A nanobody against the UPF0250 protein KDI19_15805

The target is the UPF0250 protein KDI19_15805 from Gammaproteobacteria: MTTTPRIEFPCDYPVKVIAEAEEGLLHEVVSIAQRHDPTLVMTRVTERMSRNGAYNAITIQLWATGEGQLQRLFEELKECQAVRMVL

The starting nanobody is: QVQLVESGGGLVQPGGSLRLSCAASGFTFETDEMAWFRQAPGKEREGVSWLNAKIGIATYVDSVKDRFTISRHNANNTVYLQMNMLKPEDTAIYYCAAIAYYDDEDDISLLEYWGQGTQVTVSS

Backbone model:
Amino acid sequence: MTTTPRIEFPCDYPVKVIAEAEEGLLHEVVSIAQRHDPTLVMTRVTERMSRNGAYNAITIQLWATGEGQLQRLFEELKECQAVRMVL
Amino acid sequence: QVQLVESGGGLVQPGGSLRLSCAASGFTFETDEMAWFRQAPGKEREGVSWLNAKIGIATYVDSVKDRFTISRHNANNTVYLQMNMLKPEDTAIYYCAAIAYYDDEDDISLLEYWGQGTQVTVSS
């Protein structure tokens, strides 16, 4: 094992998705996240735009149940072309 | 001031292995993600692997999954990419990147730091 998680599961984890501004991105990101956390509702999602409008930061308060869950979620989110970073 | 220097590239036969290193120079800096990207001749630069620096979760593009491993050794401030079962299609210049996300109450921004790259060639 070449990495060691520094987080204990289960927990509320604030997943941050930083992406280029794009119409429909929020819906796509939330849809992906809901497949990995079926309890996710929109009141746990916030969105901020950079001052110049180039980036959106979407924060999802995810119920994180395992390292594998987060890994799969991060990989799916990175498949979105507008997504620049998933934390 | 942050500087990233890659090393460990070279010529290797198909099926072989290489270990890339990315040494960060300068004093402490806070990054959120370390990553490896690659650019093959005539193609756009593409992400290969990412390491969340705070929680240690590694992710990979499908084409390298189970063959490549990203890791970090904090004592010498170095990120590695272990590349096994190398294929000719892995031939590329490999770049190390460090990315920091800042969320000021007034704005958000990404700061990206890139190395100069190291060549990996997989050929008979």

Every structure and outcome here reflects a computed view of the interface, and none comes from a laboratory measurement. Residues are numbered sequentially along each chain, not by an antibody scheme.

The starting design spans two surfaces. CDR2 lies against a target helix running through Glu67, Gln71 and Glu75, while binder Glu33 and Lys65 form salt bridges with target Lys78 and Glu75, respectively. CDR3 covers the target's strands, with binder Ile99 on target Met85, Tyr101 and Leu110 around target Ile18, and an acidic stretch beside target Arg48 and Arg51. This design is the first running best, and each round makes its swaps on the running best.

Round 1. The short version for L110E: likely much worse binding. Binder Leu110 nestles among target Ile18, Tyr55, Arg84 and Met85. Glutamate trades that packing for a hydrogen bond to Tyr55 and a salt bridge with Arg84, which apparently cannot repay the lost hydrophobic contact.

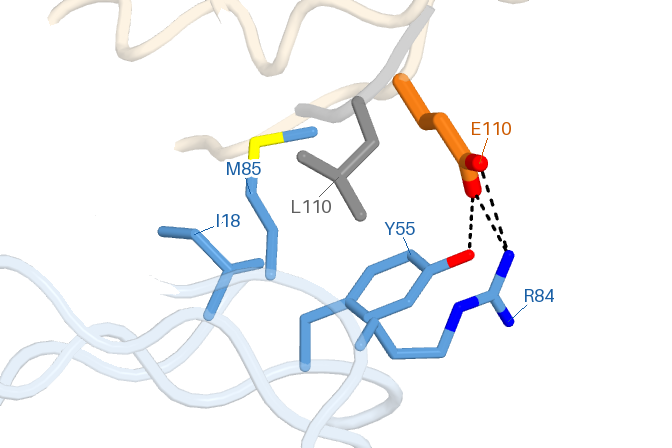
L110E beside target Ile18, Tyr55, Arg84 and Met85, with the old side chain gray, the new one orange and target residues blue. Here and below, any dashes link polar atoms that lie close in one sampled model; the description keeps to bonds found in a majority of the models.

Round 2. With G56T, D103Y, D104S and I108F, interaction with the target is predicted to be disfavoured. Binder Phe108 extends its reach to target Arg48 and Asn56, but binder position 103 loses its salt bridge with Arg48. That loss is a plausible cause, though no swap is isolated.

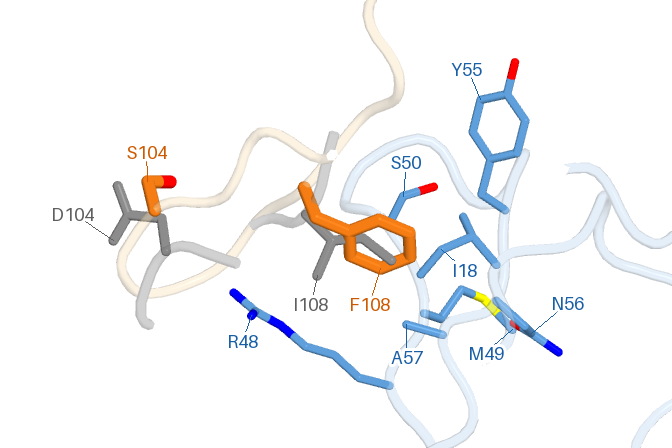
I108F and D104S near target Arg48, Met49, Ser50, Tyr55 and Asn56.

Round 3. Against the target, the I99A, Y101I, D104N and L110F variant is expected to perform on par with the running best. Binder Ala99 only grazes target Met85, and binder Ile101 keeps just target Ile18. A new salt bridge from binder Asp103 to target Lys16 may help offset the thinner packing.

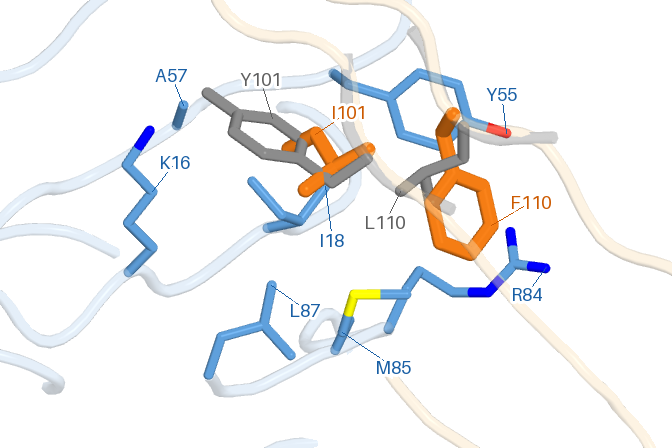
L110F and Y101I near target Lys16, Ile18, Tyr55 and Met85.

Round 4. The E33F, I55F, Y101L and D103Y variant is modelled as a far worse binder than the running best. It cannot be placed reliably, so its contacts are unknown. The swaps remove the acids that pair with target Lys78 and Arg48, which may contribute.

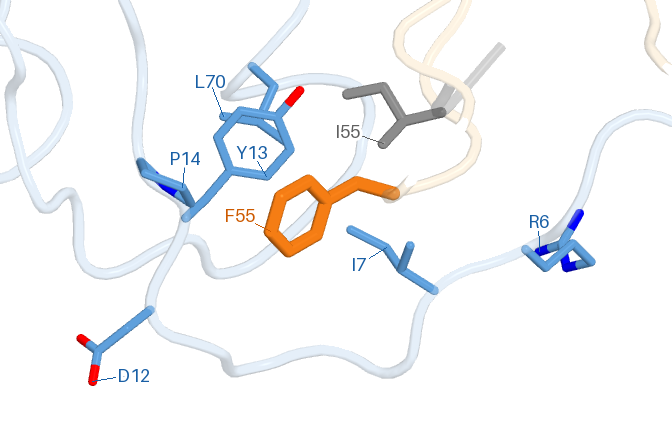
I55F near target Ile7, Tyr13, Pro14 and Leu70.

Round 5. The reading on T59I, A100V, D104Y and L110Y: probably no real difference in predicted affinity. Binder Tyr110 keeps leucine's packing partners and adds hydrogen bonds to target Arg84, while binder Ile59 reaches target Phe74 and Lys78. Binder position 104 loses its backbone hydrogen bond to target Arg48, so gains and losses may cancel.

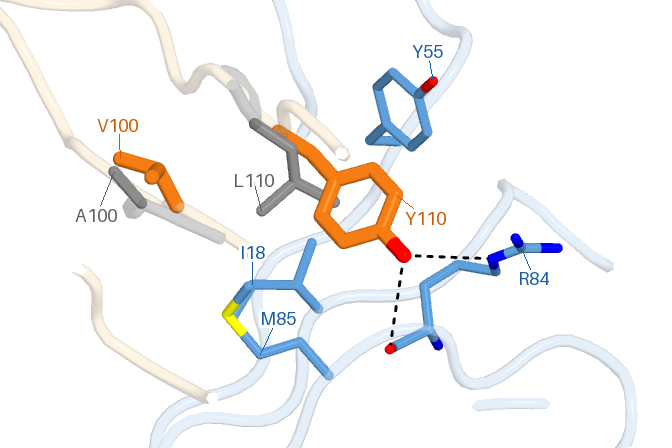
L110Y and A100V beside target Ile18, Tyr55, Arg84 and Met85.

Round 6. The short version for E33V, A53S, Y101W and L110Q: much worse predicted binding. No dependable arrangement emerges. Removing the binder's salt bridge to target Lys78 and making binder position 110 polar are both suspects, the latter echoing round 1.

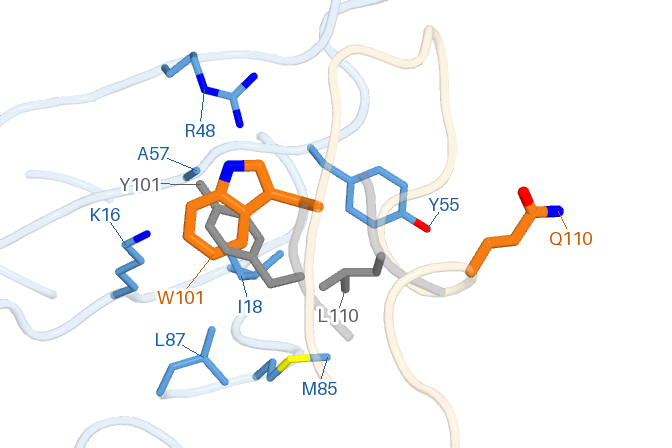
Y101W and L110Q near target Lys16, Ile18, Tyr55 and Met85.

Round 7. Under D104P, interaction with the target is expected to be unaffected. Proline lacks a backbone NH, and this position's hydrogen bond to target Arg48 disappears. Binder Tyr101 and the backbone of binder Asp106 now bond to Arg48, suggesting that the loop can compensate.

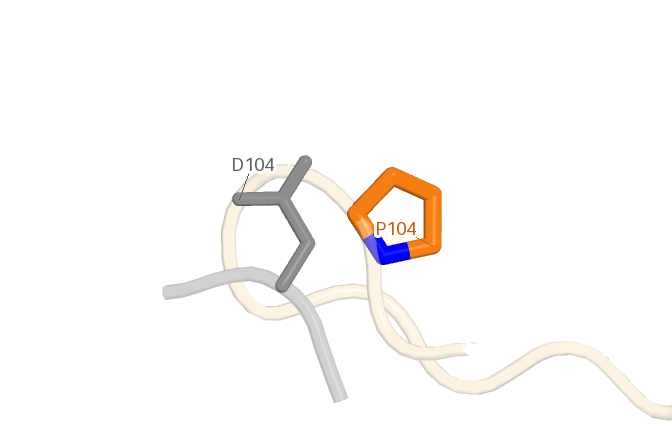
D104P, with no target residue close enough to be drawn.

Round 8. The F29S, A53L, A58T and Y101F variant is predicted to perform on par with the running best. Binder positions 29 and 53 make no lasting contact, and Thr58 preserves the backbone hydrogen bond to target Gln71. Binder Phe101 retains tyrosine's packing and adds target Lys16, so the hydroxyl seems dispensable.

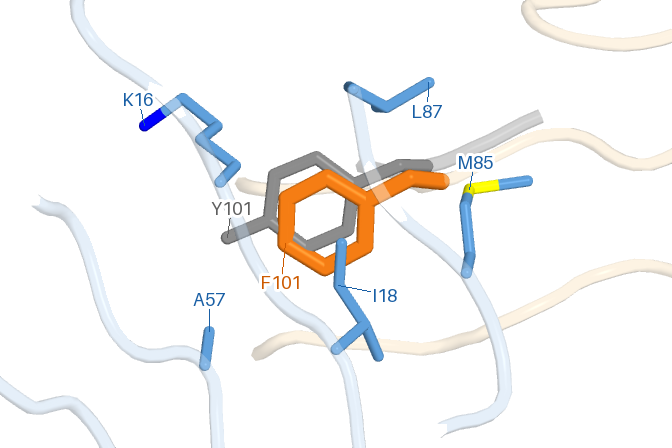
Y101F among target Lys16, Ile18, Ala57, Met85 and Leu87.

Round 9. With N52G, I57T, T59I and L110W, the design is computed to be a far worse binder than the running best. Its placement is too uncertain to interpret. Tryptophan may be too large for the site around target Tyr55 and Met85, but the CDR2 swaps could equally be responsible.

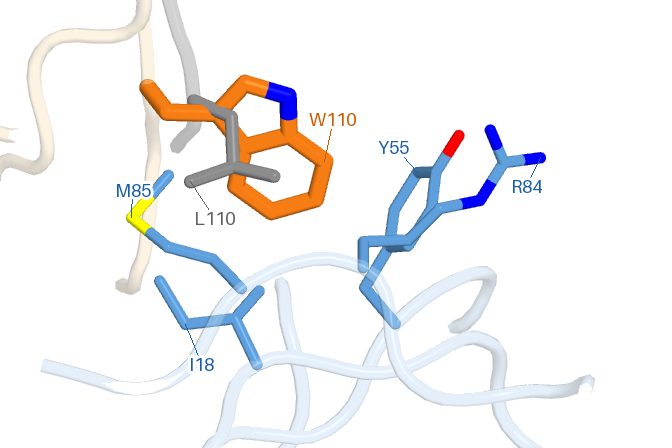
L110W beside target Ile18, Tyr55, Arg84 and Met85.

Round 10. The reading on D32G, I57M, D106S and L110K: a predicted loss in affinity. Binder Lys110 abandons leucine's packing and merely brushes target Tyr55, while binder positions 32 and 101 loosen their hold on target Leu87. A positive charge probably suits neither the hydrophobic patch nor neighbouring target Arg84.

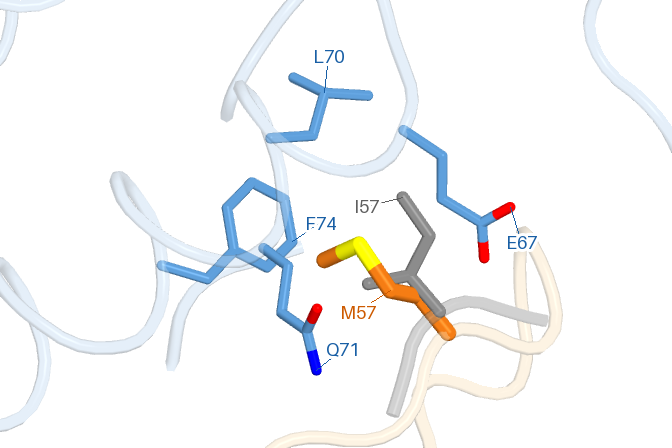
I57M against target Glu67, Leu70, Gln71 and Phe74.

Round 11. The short version for I57V: likely no change in predicted binding. The shorter side chain gives up target Glu67 and Leu70, keeps Gln71 and picks up Phe74. This part of the helix appears to accept either branched hydrophobic residue.

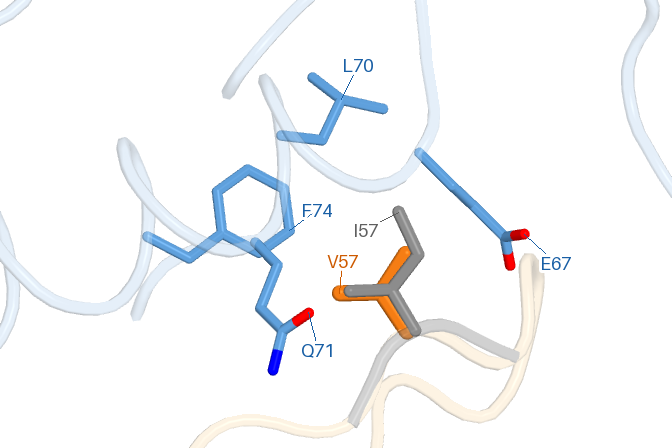
I57V against target Glu67, Leu70, Gln71 and Phe74.

Round 12. Under I55V, I99H, Y101F and D104S, the modelled interaction is essentially unaffected. Binder Val55 still meets target Tyr13, binder His99 still rests on target Met85, and binder Phe101 broadens its packing. Binder Ser104 keeps the hydrogen bond to target Arg48, presumably because it depends on the backbone.

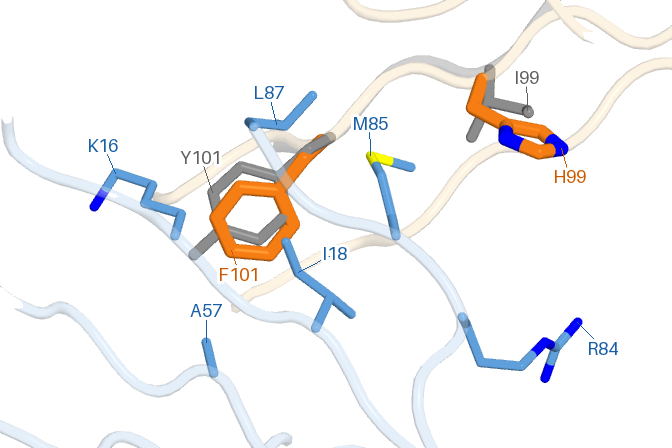
Y101F and I99H near target Lys16, Ile18, Met85 and Leu87.

Round 13. The E33T, I55A, Y101D and D107T variant is expected to perform far worse than the running best. It finds no convincing position on the target. The acid facing target Lys78 is gone again, and a charge replaces the ring covering target Ile18; either could be costly.

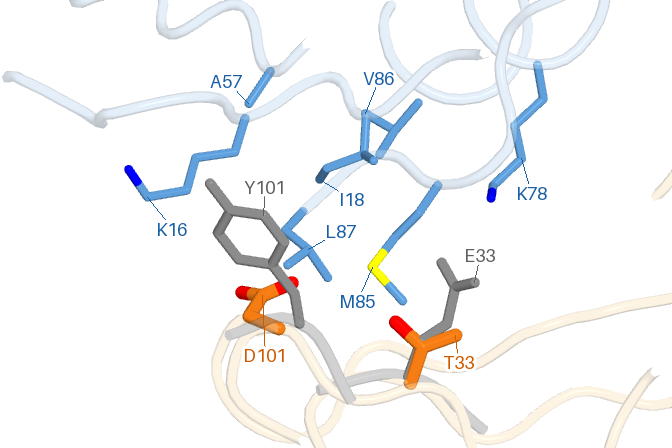
Y101D and E33T, laid onto the earlier design's pose, near target Lys16, Ile18, Lys78 and Met85.

Round 14. The N52W, T59D, A100K and L110F variant is predicted to be a far worse binder than the running best. No trustworthy contacts are available. Since binder Phe110 is tolerated in round 3, suspicion falls on the other swaps, which bring bulk near target Phe74, an acid near Glu75 and a charge near Met85.

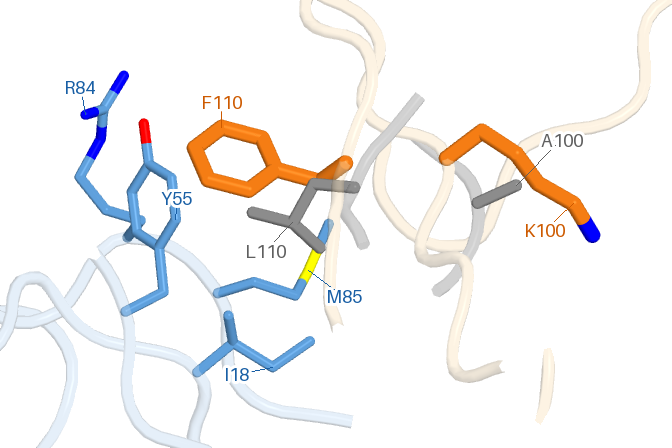
L110F and A100K near target Ile18, Tyr55, Arg84 and Met85.

Round 15. The reading on L51F, G56N, Y101W and D107N: a computed loss in affinity. Binder Trp101 gains target Lys16 and Met85 but leaves Leu87. Binder Asn107 keeps its hydrogen bond to the backbone of target Arg51, yet loses its packing there and its charge. Either change might explain the decline.

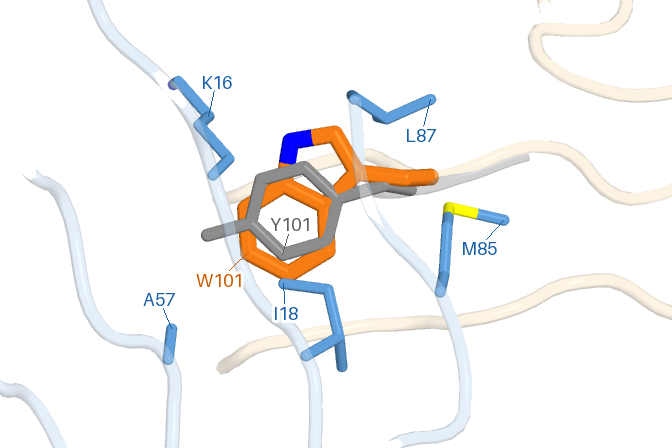
Y101W among target Lys16, Ile18, Ala57, Met85 and Leu87.

Round 16. The short version for I99F: better predicted binding. Phenylalanine, like isoleucine, lies on target Met85, while binder Glu33 loses contact with Met85 and binder Leu110 with target Ile18. The contacts alone do not explain the gain, though aromatic rings often pair well with methionine sulfur. I99F is carried forward in the new running best.

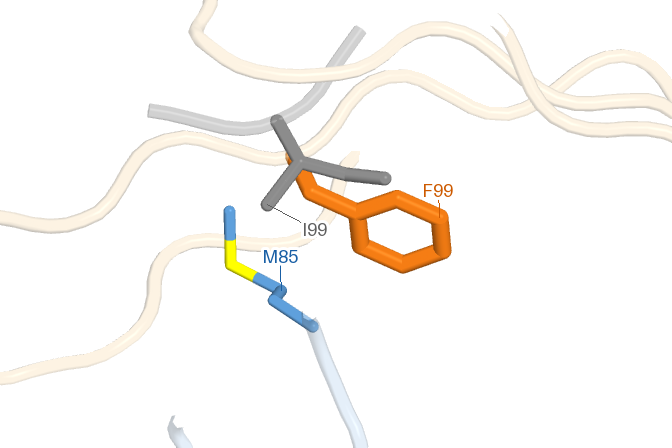
I99F beside target Met85.

Round 17. Under N52V, Y102I, D103E and L110F, interaction with the target is predicted to be favoured. Binder Val52 settles against target Phe74 and Leu87, which asparagine only skims. The longer acid at binder position 103 bridges both target Lys16 and Arg48, and binder Phe110 restores contact with target Ile18. Binder Ile102 has no stable partner, and binder Glu112 loses its salt bridge with target Arg84. Fuller packing and charge pairing may share the credit, and all four swaps pass into the running best.

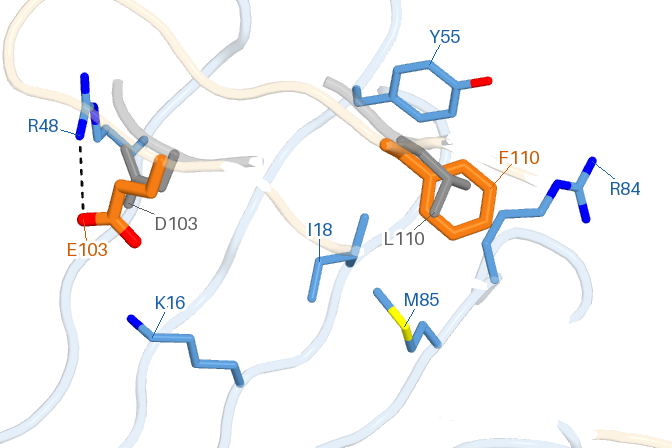
L110F and D103E near target Lys16, Ile18, Arg48, Tyr55, Arg84 and Met85.

Round 18. The V52T, A53L, A100V and I108L variant is modelled as performing on par with the running best. Binder Thr52, similar in shape to valine, keeps target Phe74 and Leu87. Binder Leu108 loses target Ala57 but holds Arg48, Met49 and Ser50. The fit seems largely preserved, and these swaps are not kept.

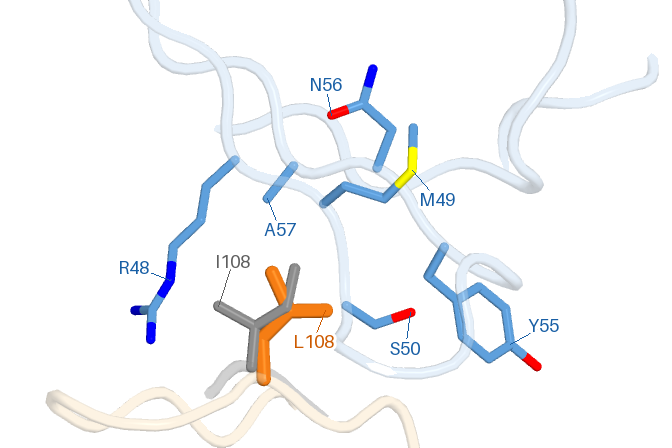
I108L near target Arg48, Met49, Ser50 and Ala57.

Round 19. The T59R variant is expected to be a far worse binder than the running best. Threonine fits against target Gln71, Phe74 and Glu75. Arginine keeps Glu75 but brings its positive charge close to target Lys78, and the backbone hydrogen bond from binder Tyr60 to Glu75 disappears. Repulsion and crowding probably unsettle the helix contact.

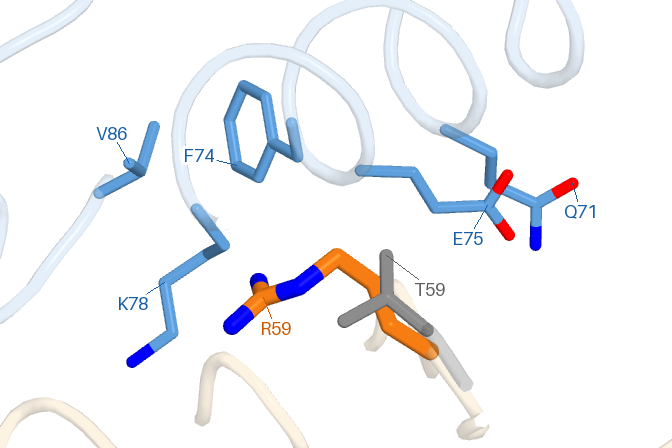
T59R near target Gln71, Phe74, Glu75 and Lys78.

The best design overall comes from round 17 and carries N52V, I99F, Y102I, D103E and L110F. It has a confidently modelled interface and is predicted to bind better than the start: QVQLVESGGGLVQPGGSLRLSCAASGFTFETDEMAWFRQAPGKEREGVSWLVAKIGIATYVDSVKDRFTISRHNANNTVYLQMNMLKPEDTAIYYCAAFAYIEDEDDISFLEYWGQGTQVTVSS

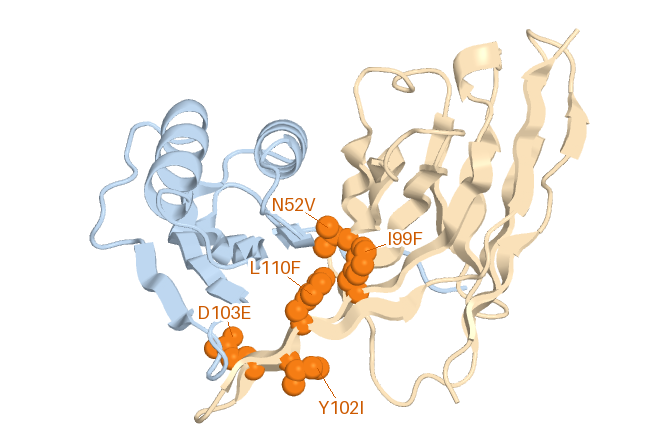
The final complex, with the target pale blue, the binder pale orange and side chains that differ from the start as orange spheres.

The predictions favour hydrophobic cover over the target's strands. Phenylalanine at binder position 99, against target Met85, is the only gain traced to a single swap. Binder position 110 accepts leucine, phenylalanine or tyrosine, 101 suits tyrosine or phenylalanine, and 108 takes isoleucine or leucine. Along the target helix, compact branched side chains suit binder positions 52, 57 and 59.

Around this packing, the favoured designs keep acids at binder position 33 for target Lys78, at 103 for target Lys16 and Arg48, and at 107 for target Arg51, although that evidence comes from combined swaps. Binder position 104 is permissive. The clearest things to avoid are glutamate at binder position 110 and arginine at 59. Lysine, glutamine or tryptophan at 110 and tryptophan at 101 also warrant caution, since they appear only in combinations predicted to bind worse.